# Designing a minibinder for a universal stress protein

A histidine sits midway along the last strand of a universal stress protein from Cyanophyceae, where a strand and a helix of a 70-residue minibinder converge. All structures and binding changes here are computed, not measured.

Target sequence: MYNKILVAVDNSAIAEQVIEVALTLAKAVDGKLMLLHALSQNAEDSPLSFAPYASSYSIDLIEKFKEDWKQYQQESLQKLEAWKQKAKDMNIQVELRQENGNPAPIICRIAKEWQAELIVIGRRGHSMASEILLGSVSSYVIHRSHCSVHIVQS

Starting binder: SIKDLKLLSKEKFEGKGWTYEERLYKYKGKLVVVAWFKRKDKPPRGAIIAAKSEKELKFLLSIWLKNAAQ

Predicted starting complex, target first:
């Protein structure tokens, strides 16, 4: 049913649940999996999430931002490699992609380039119906995606 | 926007210690299902699936429910 499944995650707590759904799907349809991690500086766990509140910038502060961002990227990559290994242990063909920037446009662009037939992403929220088209990433992806979209919500 | 969602159906099922609710919508030429699975003493889990056919929606929901029920 799906030859190519793109799953996009961040470092949030829901990522494990999203990955579990994607692995189950890929195994069930004998599909290829792409693990996409879109790193946003505005993410809640980003070391740069407080940067807009800085009253001034200095060379020392800028170098600290750069160092913290590099470490965040490395830690995020380690998580992604662990999930890739889990997929390989299940005999699922898997590849990784890490991109910096706004997740929603990146997800749609990469899915189109790779010719994904399904996009799996996660969303946090307390309301099931009223927020899907008022939200950011989920609403954008459903509206703009060329293929089917599965949003895992917690 | 919410204005673009056209409700096609909704179902609710209950058993001992669990509830399941789904709503099916039409949205800009796509079918969208919103589902929520809640068990006693566990966090609720949800799914939002946009697809072109009900067959595809049912398949994706079934896979998601397997994971949600664990």
């Amino acid at each position: 049913m799906y030859n190519k499944i793109l799953v996009a995650v961040d470092n949030s707590a829901i990522a494990e649940q999203v990955i579990e759904v994607a692995l189950t799907l890929a195994k069930a349809v004998d599909g290829k999996l792409m693990l996409l991690h879109a790193l946003s500086q505005n993410a809640e766990d980003s070391p740069l999430s407080f940067a807009p509140y800085a009253s001034s910038y200095s060379i020392d502060l800028i170098e600290k931002f750069k160092e913290d961002w590099k470490q965040y990227q490395q830690e995020s990559l380690q998580k992604l490699e662990a999930w890739k290994q889990k997929a390989k242990d299940m005999n699922i063909q898997v590849e990784l992609r890490q991109e910096n920037g706004n997740p929603a446009p990146i997800i749609c662009r990469i899915a189109k380039e790779w010719q994904a037939e399904l996009i799996v992403i996660g969303r946090r929220g307390h309301s099931m119906a009223s927020e899907i088209l008022l939200g950011s990433v989920s609403s954008y992806v459903i509206h703009r995606s060329h293929c089917s979209v599965h949003i895992v919500q917690s | 926007s919410i204005k673009d969602l056209k409700l096609l159906s909704k179902e609710k099922f209950e058993g001992k210690g669990w509830t399941y609710e789904e709503r099916l919508y039409k949205y800009k030429g796509k079918l969208v299902v919103v589902a929520w699975f809640k068990r006693k003493d566990k966090p609720p889990r949800g799914a939002i699936i946009a697809a072109k056919s009900e067959k595809e929606l049912k398949f994706l929901l079934s896979i998601w429910l397997k994971n949600a029920a664990q």

That histidine, target His150, meets binder Ile49 and Trp64. The binder's fourth strand forms backbone hydrogen bonds with target Val149, Ile151 and Gln153, while its helix covers target Tyr2, Val21, Thr24 and Leu25. Each variant is made from, and compared with, the best design so far: the current lead.

## L5Y

Binder Leu5, in a loop, rests against target Ile132. The predicted verdict on L5Y is that it stabilizes binding, and it is carried forward. Tyr5 contacts target Leu134 and hydrogen-bonds to His143. Tyrosine probably helps by combining a nonpolar ring with a far-reaching hydroxyl.

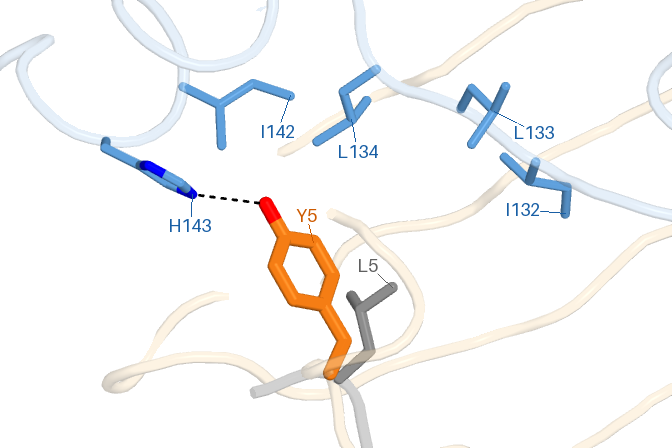
L5Y, with the old side chain gray, the new one orange, and target residues including Ile132, Leu134 and His143 blue. These views use one predicted model apiece and draw its polar contacts as dashes; only those that persist from model to model count as bonds in the text.

## A47V and A50D

On the binder's fourth strand, Ala47 grazes target His150, Ile151 and Gln153, while Ala50 touches Ile142 and pairs with Val149. A47V with A50D is predicted to be strongly detrimental. No reliable bound arrangement emerges, possibly because aspartate brings charge to a nonpolar spot.

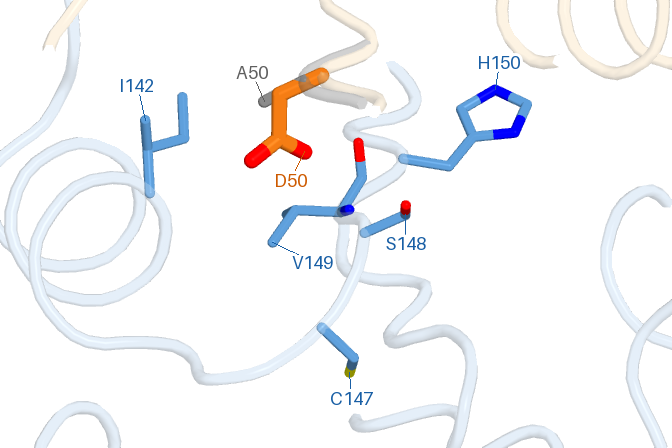
A50D, overlaid on the lead's pose, near target Ile142 and Val149.

## Y27L and K52D

Binder Tyr27, on the second strand, lies against target His143, and loop residue Lys52 skims target His146 and Ser148. Following Y27L and K52D, the modelled complex is far less stable. The binder cannot be placed with confidence, so contacts offer no explanation.

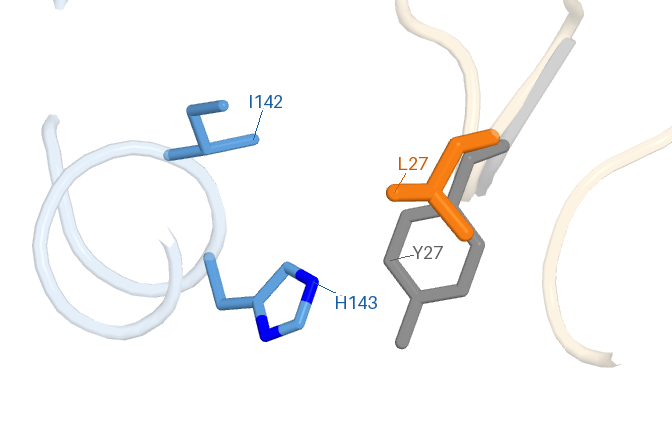
Y27L, overlaid on the lead's pose, beside target Ile142 and His143.

## I48F and K52Y

Binder Ile48, on the fourth strand, contacts target Leu134 and Ile151, whereas Lys52 is peripheral. For I48F with K52Y, the computed verdict is a large loss. The binder shifts, both rings make only glancing contact, and the backbone bond to target Ile151 disappears. Phenylalanine may be too bulky here.

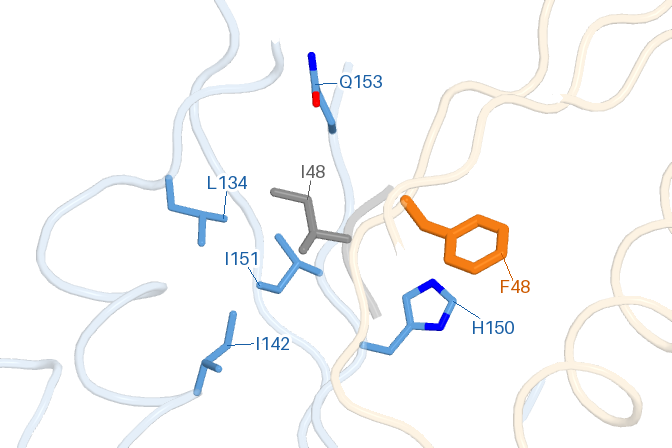
I48F among target Leu134, His150 and Ile151.

## G46V

Binder Gly46 pairs its backbone with target Gln153. Once G46V is made, the predicted interaction is undermined. Valine keeps that bond and adds packing on target Ser127 and Gln153, so the contacts do not explain the loss.

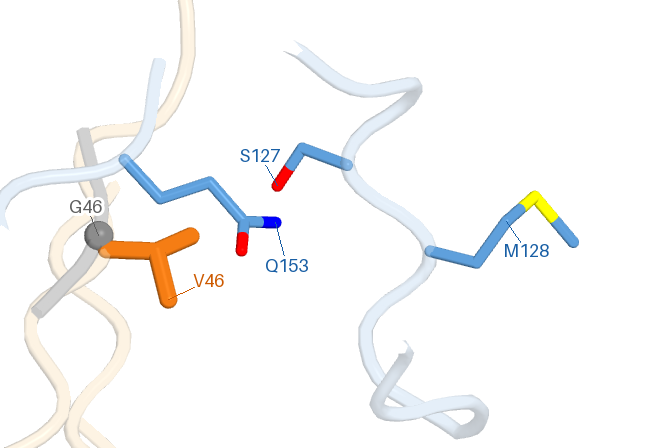
G46V near target Ser127 and Gln153.

## E56M and I63L

In the binder's helix, Glu56 hydrogen-bonds to target Tyr2 and Ser148, and Ile63 covers Thr24 and Leu25. After E56M and I63L, the binder is expected to bind much more loosely. Met56 still touches target Tyr2 but loses the hydrogen bonds, and Leu63 trades target Thr24 for Ala28. The missing bonds are a plausible cause, though neither substitution is isolated.

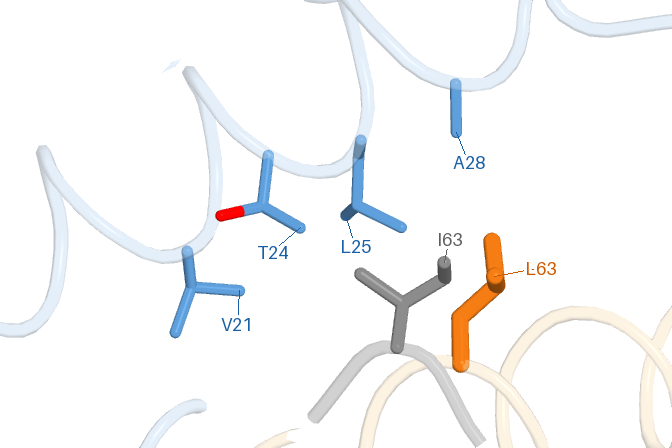
I63L facing target Thr24, Leu25 and Ala28.

## I63H

Binder Ile63, over target Thr24 and Leu25, now changes alone. The predicted verdict on I63H is neutral, and the current lead stands. Histidine keeps the packing and hydrogen-bonds to target Thr24, while binder Asn67 loses its own bond there, so the effects may cancel.

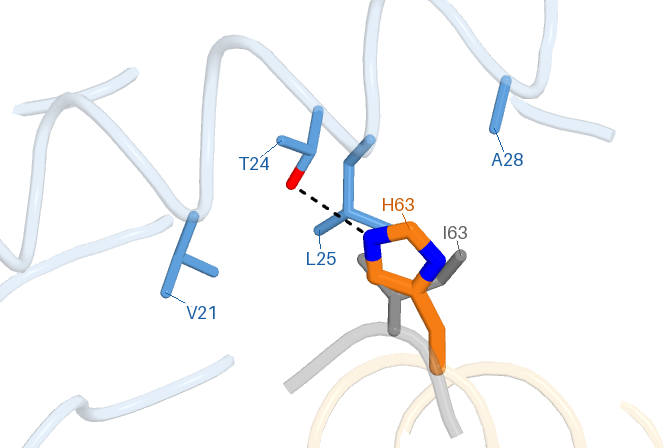
I63H beside target Thr24 and Leu25.

## K30Q and F59N

Binder Lys30, on the third strand, hydrogen-bonds to the backbone of target Ile142, and helical Phe59 nestles against target Met1, Tyr2 and Val29. For modelled binding, K30Q with F59N is highly detrimental. Gln30 keeps the bond, but Asn59 makes no lasting contact, suggesting that lost hydrophobic packing contributes.

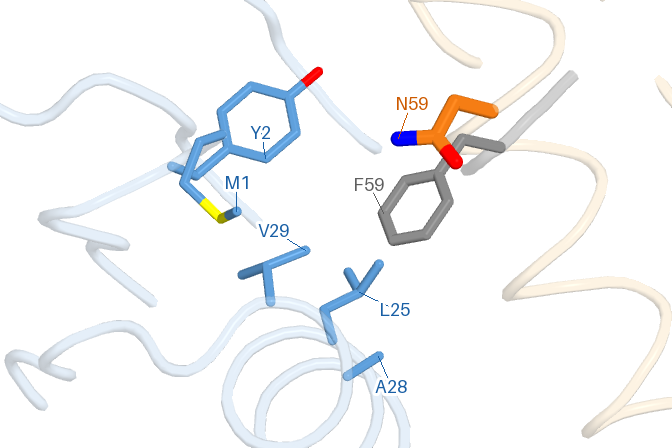
F59N near target Met1, Tyr2 and Val29.

## K3L and A47E

Binder Lys3, in a loop, has no regular partner, and Ala47 only brushes the target strand. Following K3L and A47E, the predicted complex is less stable. Leu3 reaches target Glu131 and Glu47 hydrogen-bonds to target His150, but binder Gly46 and Tyr5 lose their bonds. The new contacts may come at the expense of strand pairing.

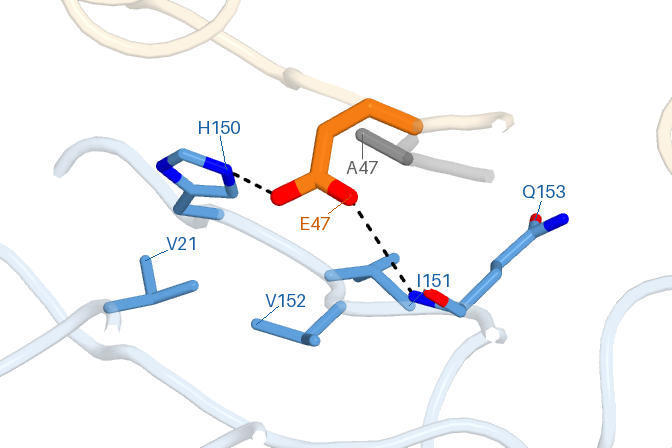
A47E alongside target His150 through Gln153.

## R23K and N67L

Binder Arg23, on the second strand, grazes target Ala129, while helical Asn67 touches target Val21 and hydrogen-bonds to Thr24. R23K with N67L gives a computed gain, and both join the current lead. Lys23 has no persistent contact, Leu67 spreads across target Glu20, Val21 and Thr24, and binder Arg45 gains a salt bridge to Glu20. Broader helix packing may explain the pair's benefit.

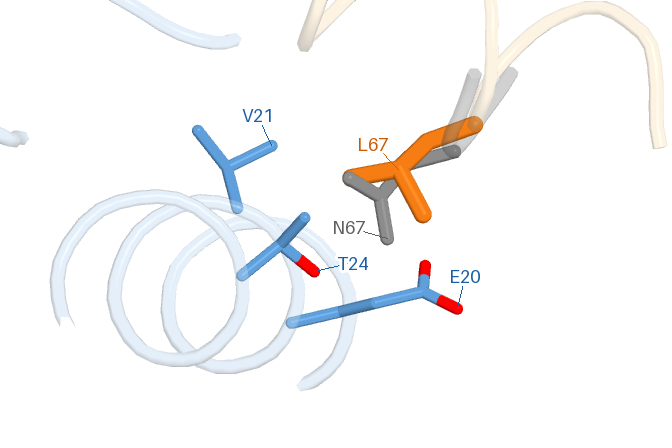
N67L against target Glu20, Val21 and Thr24.

## R45K

Binder Arg45, on the fourth strand, holds that bridge to target Glu20. Once R45K is made, the predicted interaction is roughly preserved, and the lead keeps arginine. Lys45 merely skims target Gln17 and Gln153, so the bridge seems to add little.

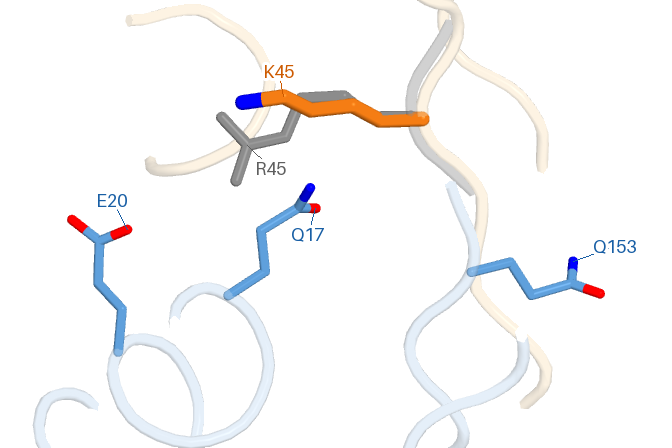
R45K near target Gln17, Glu20 and Gln153.

## A50V and I63V

Binder Ala50 sits on target Ile142, and binder Ile63 on Thr24 and Leu25. After A50V and I63V, binding is expected to be about as before, and neither is kept. Both valines retain these contacts, and Val50 adds packing on target Val149. Modest nonpolar exchanges appear tolerable here.

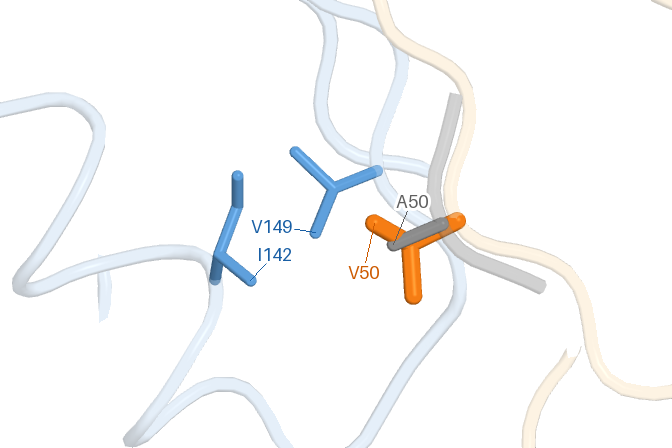
A50V beside target Ile142 and Val149.

## A47I and I48T

Binder Ala47 lightly touches the target strand, while Ile48 now contacts target Leu134, Ile151 and Gln153. The predicted verdict on A47I with I48T is strongly destabilizing. Ile47 packs along target His150 to Val152, and Thr48 hydrogen-bonds to Gln153 but leaves Leu134. Binder Trp64 also loses His150, so crowding at 47 or reduced nonpolar bulk at 48 could be responsible.

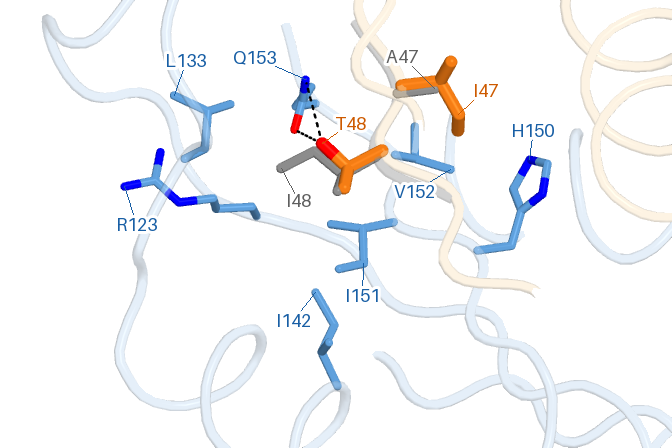
A47I and I48T along target His150 through Gln153.

## I49A and L60F

Binder Ile49 leans on target His150, and helical Leu60 fits among target Tyr2, Leu25 and Leu118. I49A with L60F is computed to be detrimental. Ala49 scarcely reaches His150, while Phe60 gains target Ser148 and His150 but gives up Leu25. The ring apparently cannot replace the fit of the original aliphatic pair.

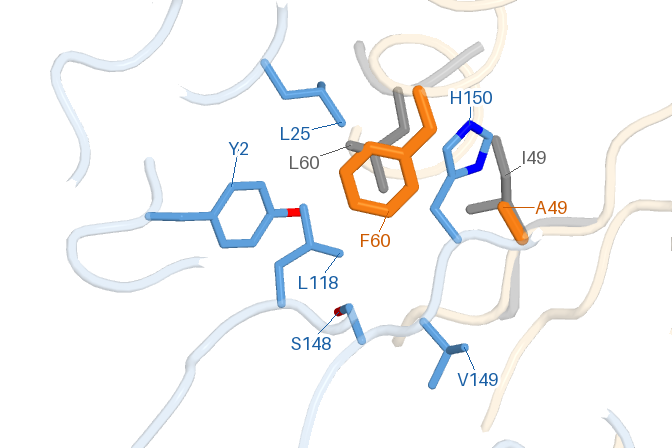
I49A and L60F among target Tyr2, Leu25, Leu118 and His150.

## A50D and E56L

Binder Ala50 contacts target Ile142, and binder Glu56 bonds to Tyr2 and Ser148. Following A50D and E56L, the modelled complex is much less stable. Asp50 keeps its backbone pairing but leaves Ile142, and Leu56 touches Tyr2 without hydrogen bonding. Each may be a mismatch: charge at a nonpolar site, and hydrocarbon at a polar one.

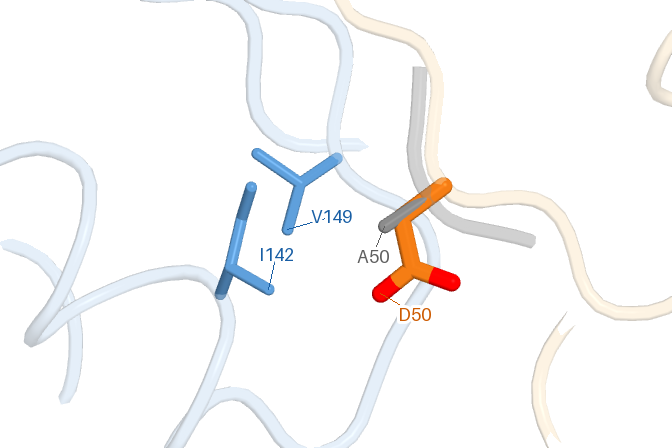
A50D next to target Ile142 and Val149.

## I49H and E56I

Binder Ile49 covers target His150, and binder Glu56 engages Tyr2 and Ser148. For I49H with E56I, the computed verdict is a large loss. No dependable pose is available to explain it, although isoleucine cannot supply glutamate's side-chain hydrogen bonds.

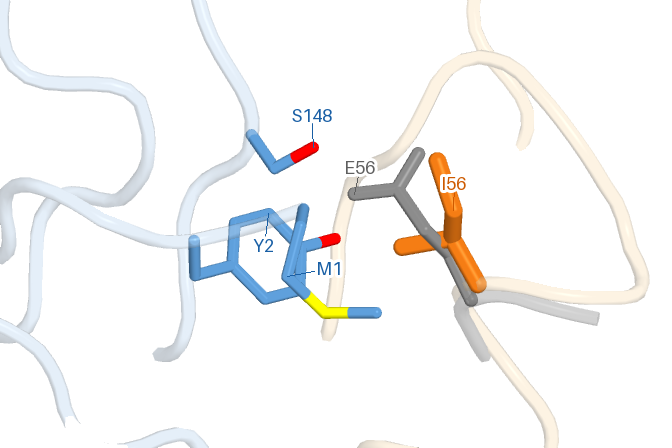
E56I near target Met1, Tyr2 and Ser148.

## E22R and K55R

Neither binder Glu22, on the second strand, nor Lys55, in the helix, consistently touches the target. Once E22R and K55R are made, the predicted interaction is strengthened, and both are kept. Arg22 remains without a partner and Arg55 only brushes target Met1. Their direct contacts explain little, though the more positive charge might help.

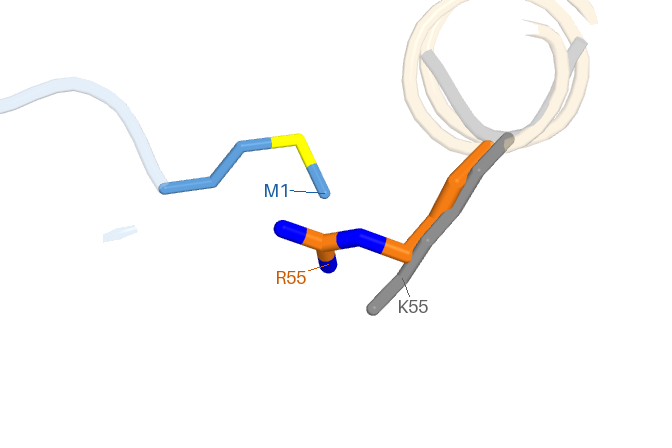
K55R beside target Met1.

## I2M and I63H

Binder Ile2, in a loop, now lacks a lasting contact, while Ile63 still covers target Thr24 and Leu25. After I2M and I63H, the binder is expected to bind much as before, and the current lead stands. Met2 reaches target Ile132 while His63 keeps only Leu25, perhaps an even trade.

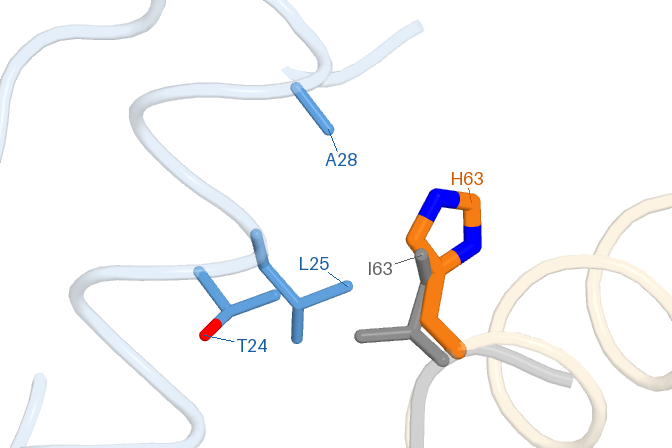
I63H facing target Thr24, Leu25 and Ala28.

## The resulting design

The best design carries L5Y, E22R, R23K, K55R and N67L, and is predicted to bind far better than the start. In its confidently modelled interface, binder Lys23 also forms a salt bridge with target Glu131.

Final binder: SIKDYKLLSKEKFEGKGWTYERKLYKYKGKLVVVAWFKRKDKPPRGAIIAAKSERELKFLLSIWLKLAAQ

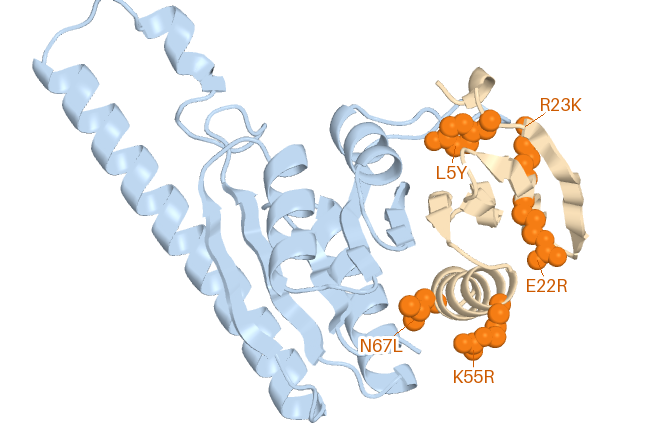
The whole final complex, with the target pale blue, the binder pale orange, and side chains that differ from the start as orange spheres.

## What this target wants

The predictions favor a binder strand paired with target Val149, Ile151 and Gln153. Along that binder strand, they prefer glycine at 46, alanine at 47, isoleucines at 48 and 49, and a small nonpolar residue at 50.

On the binder's helix, they favor Glu56 for hydrogen bonds to target Tyr2 and Ser148, followed by a hydrophobic face of Phe59, Leu60, Trp64 and Leu67. Binder position 63 is more permissive, accepting isoleucine, histidine or valine. Nearer the binder's start, tyrosine at 5 suits target His143.

The predictions argue against valine at binder position 46. They also discourage enlarging Ala47, replacing Ile48, putting aspartate at 50, making 56 nonpolar or making 59 small and polar, although these warnings rest on paired substitutions.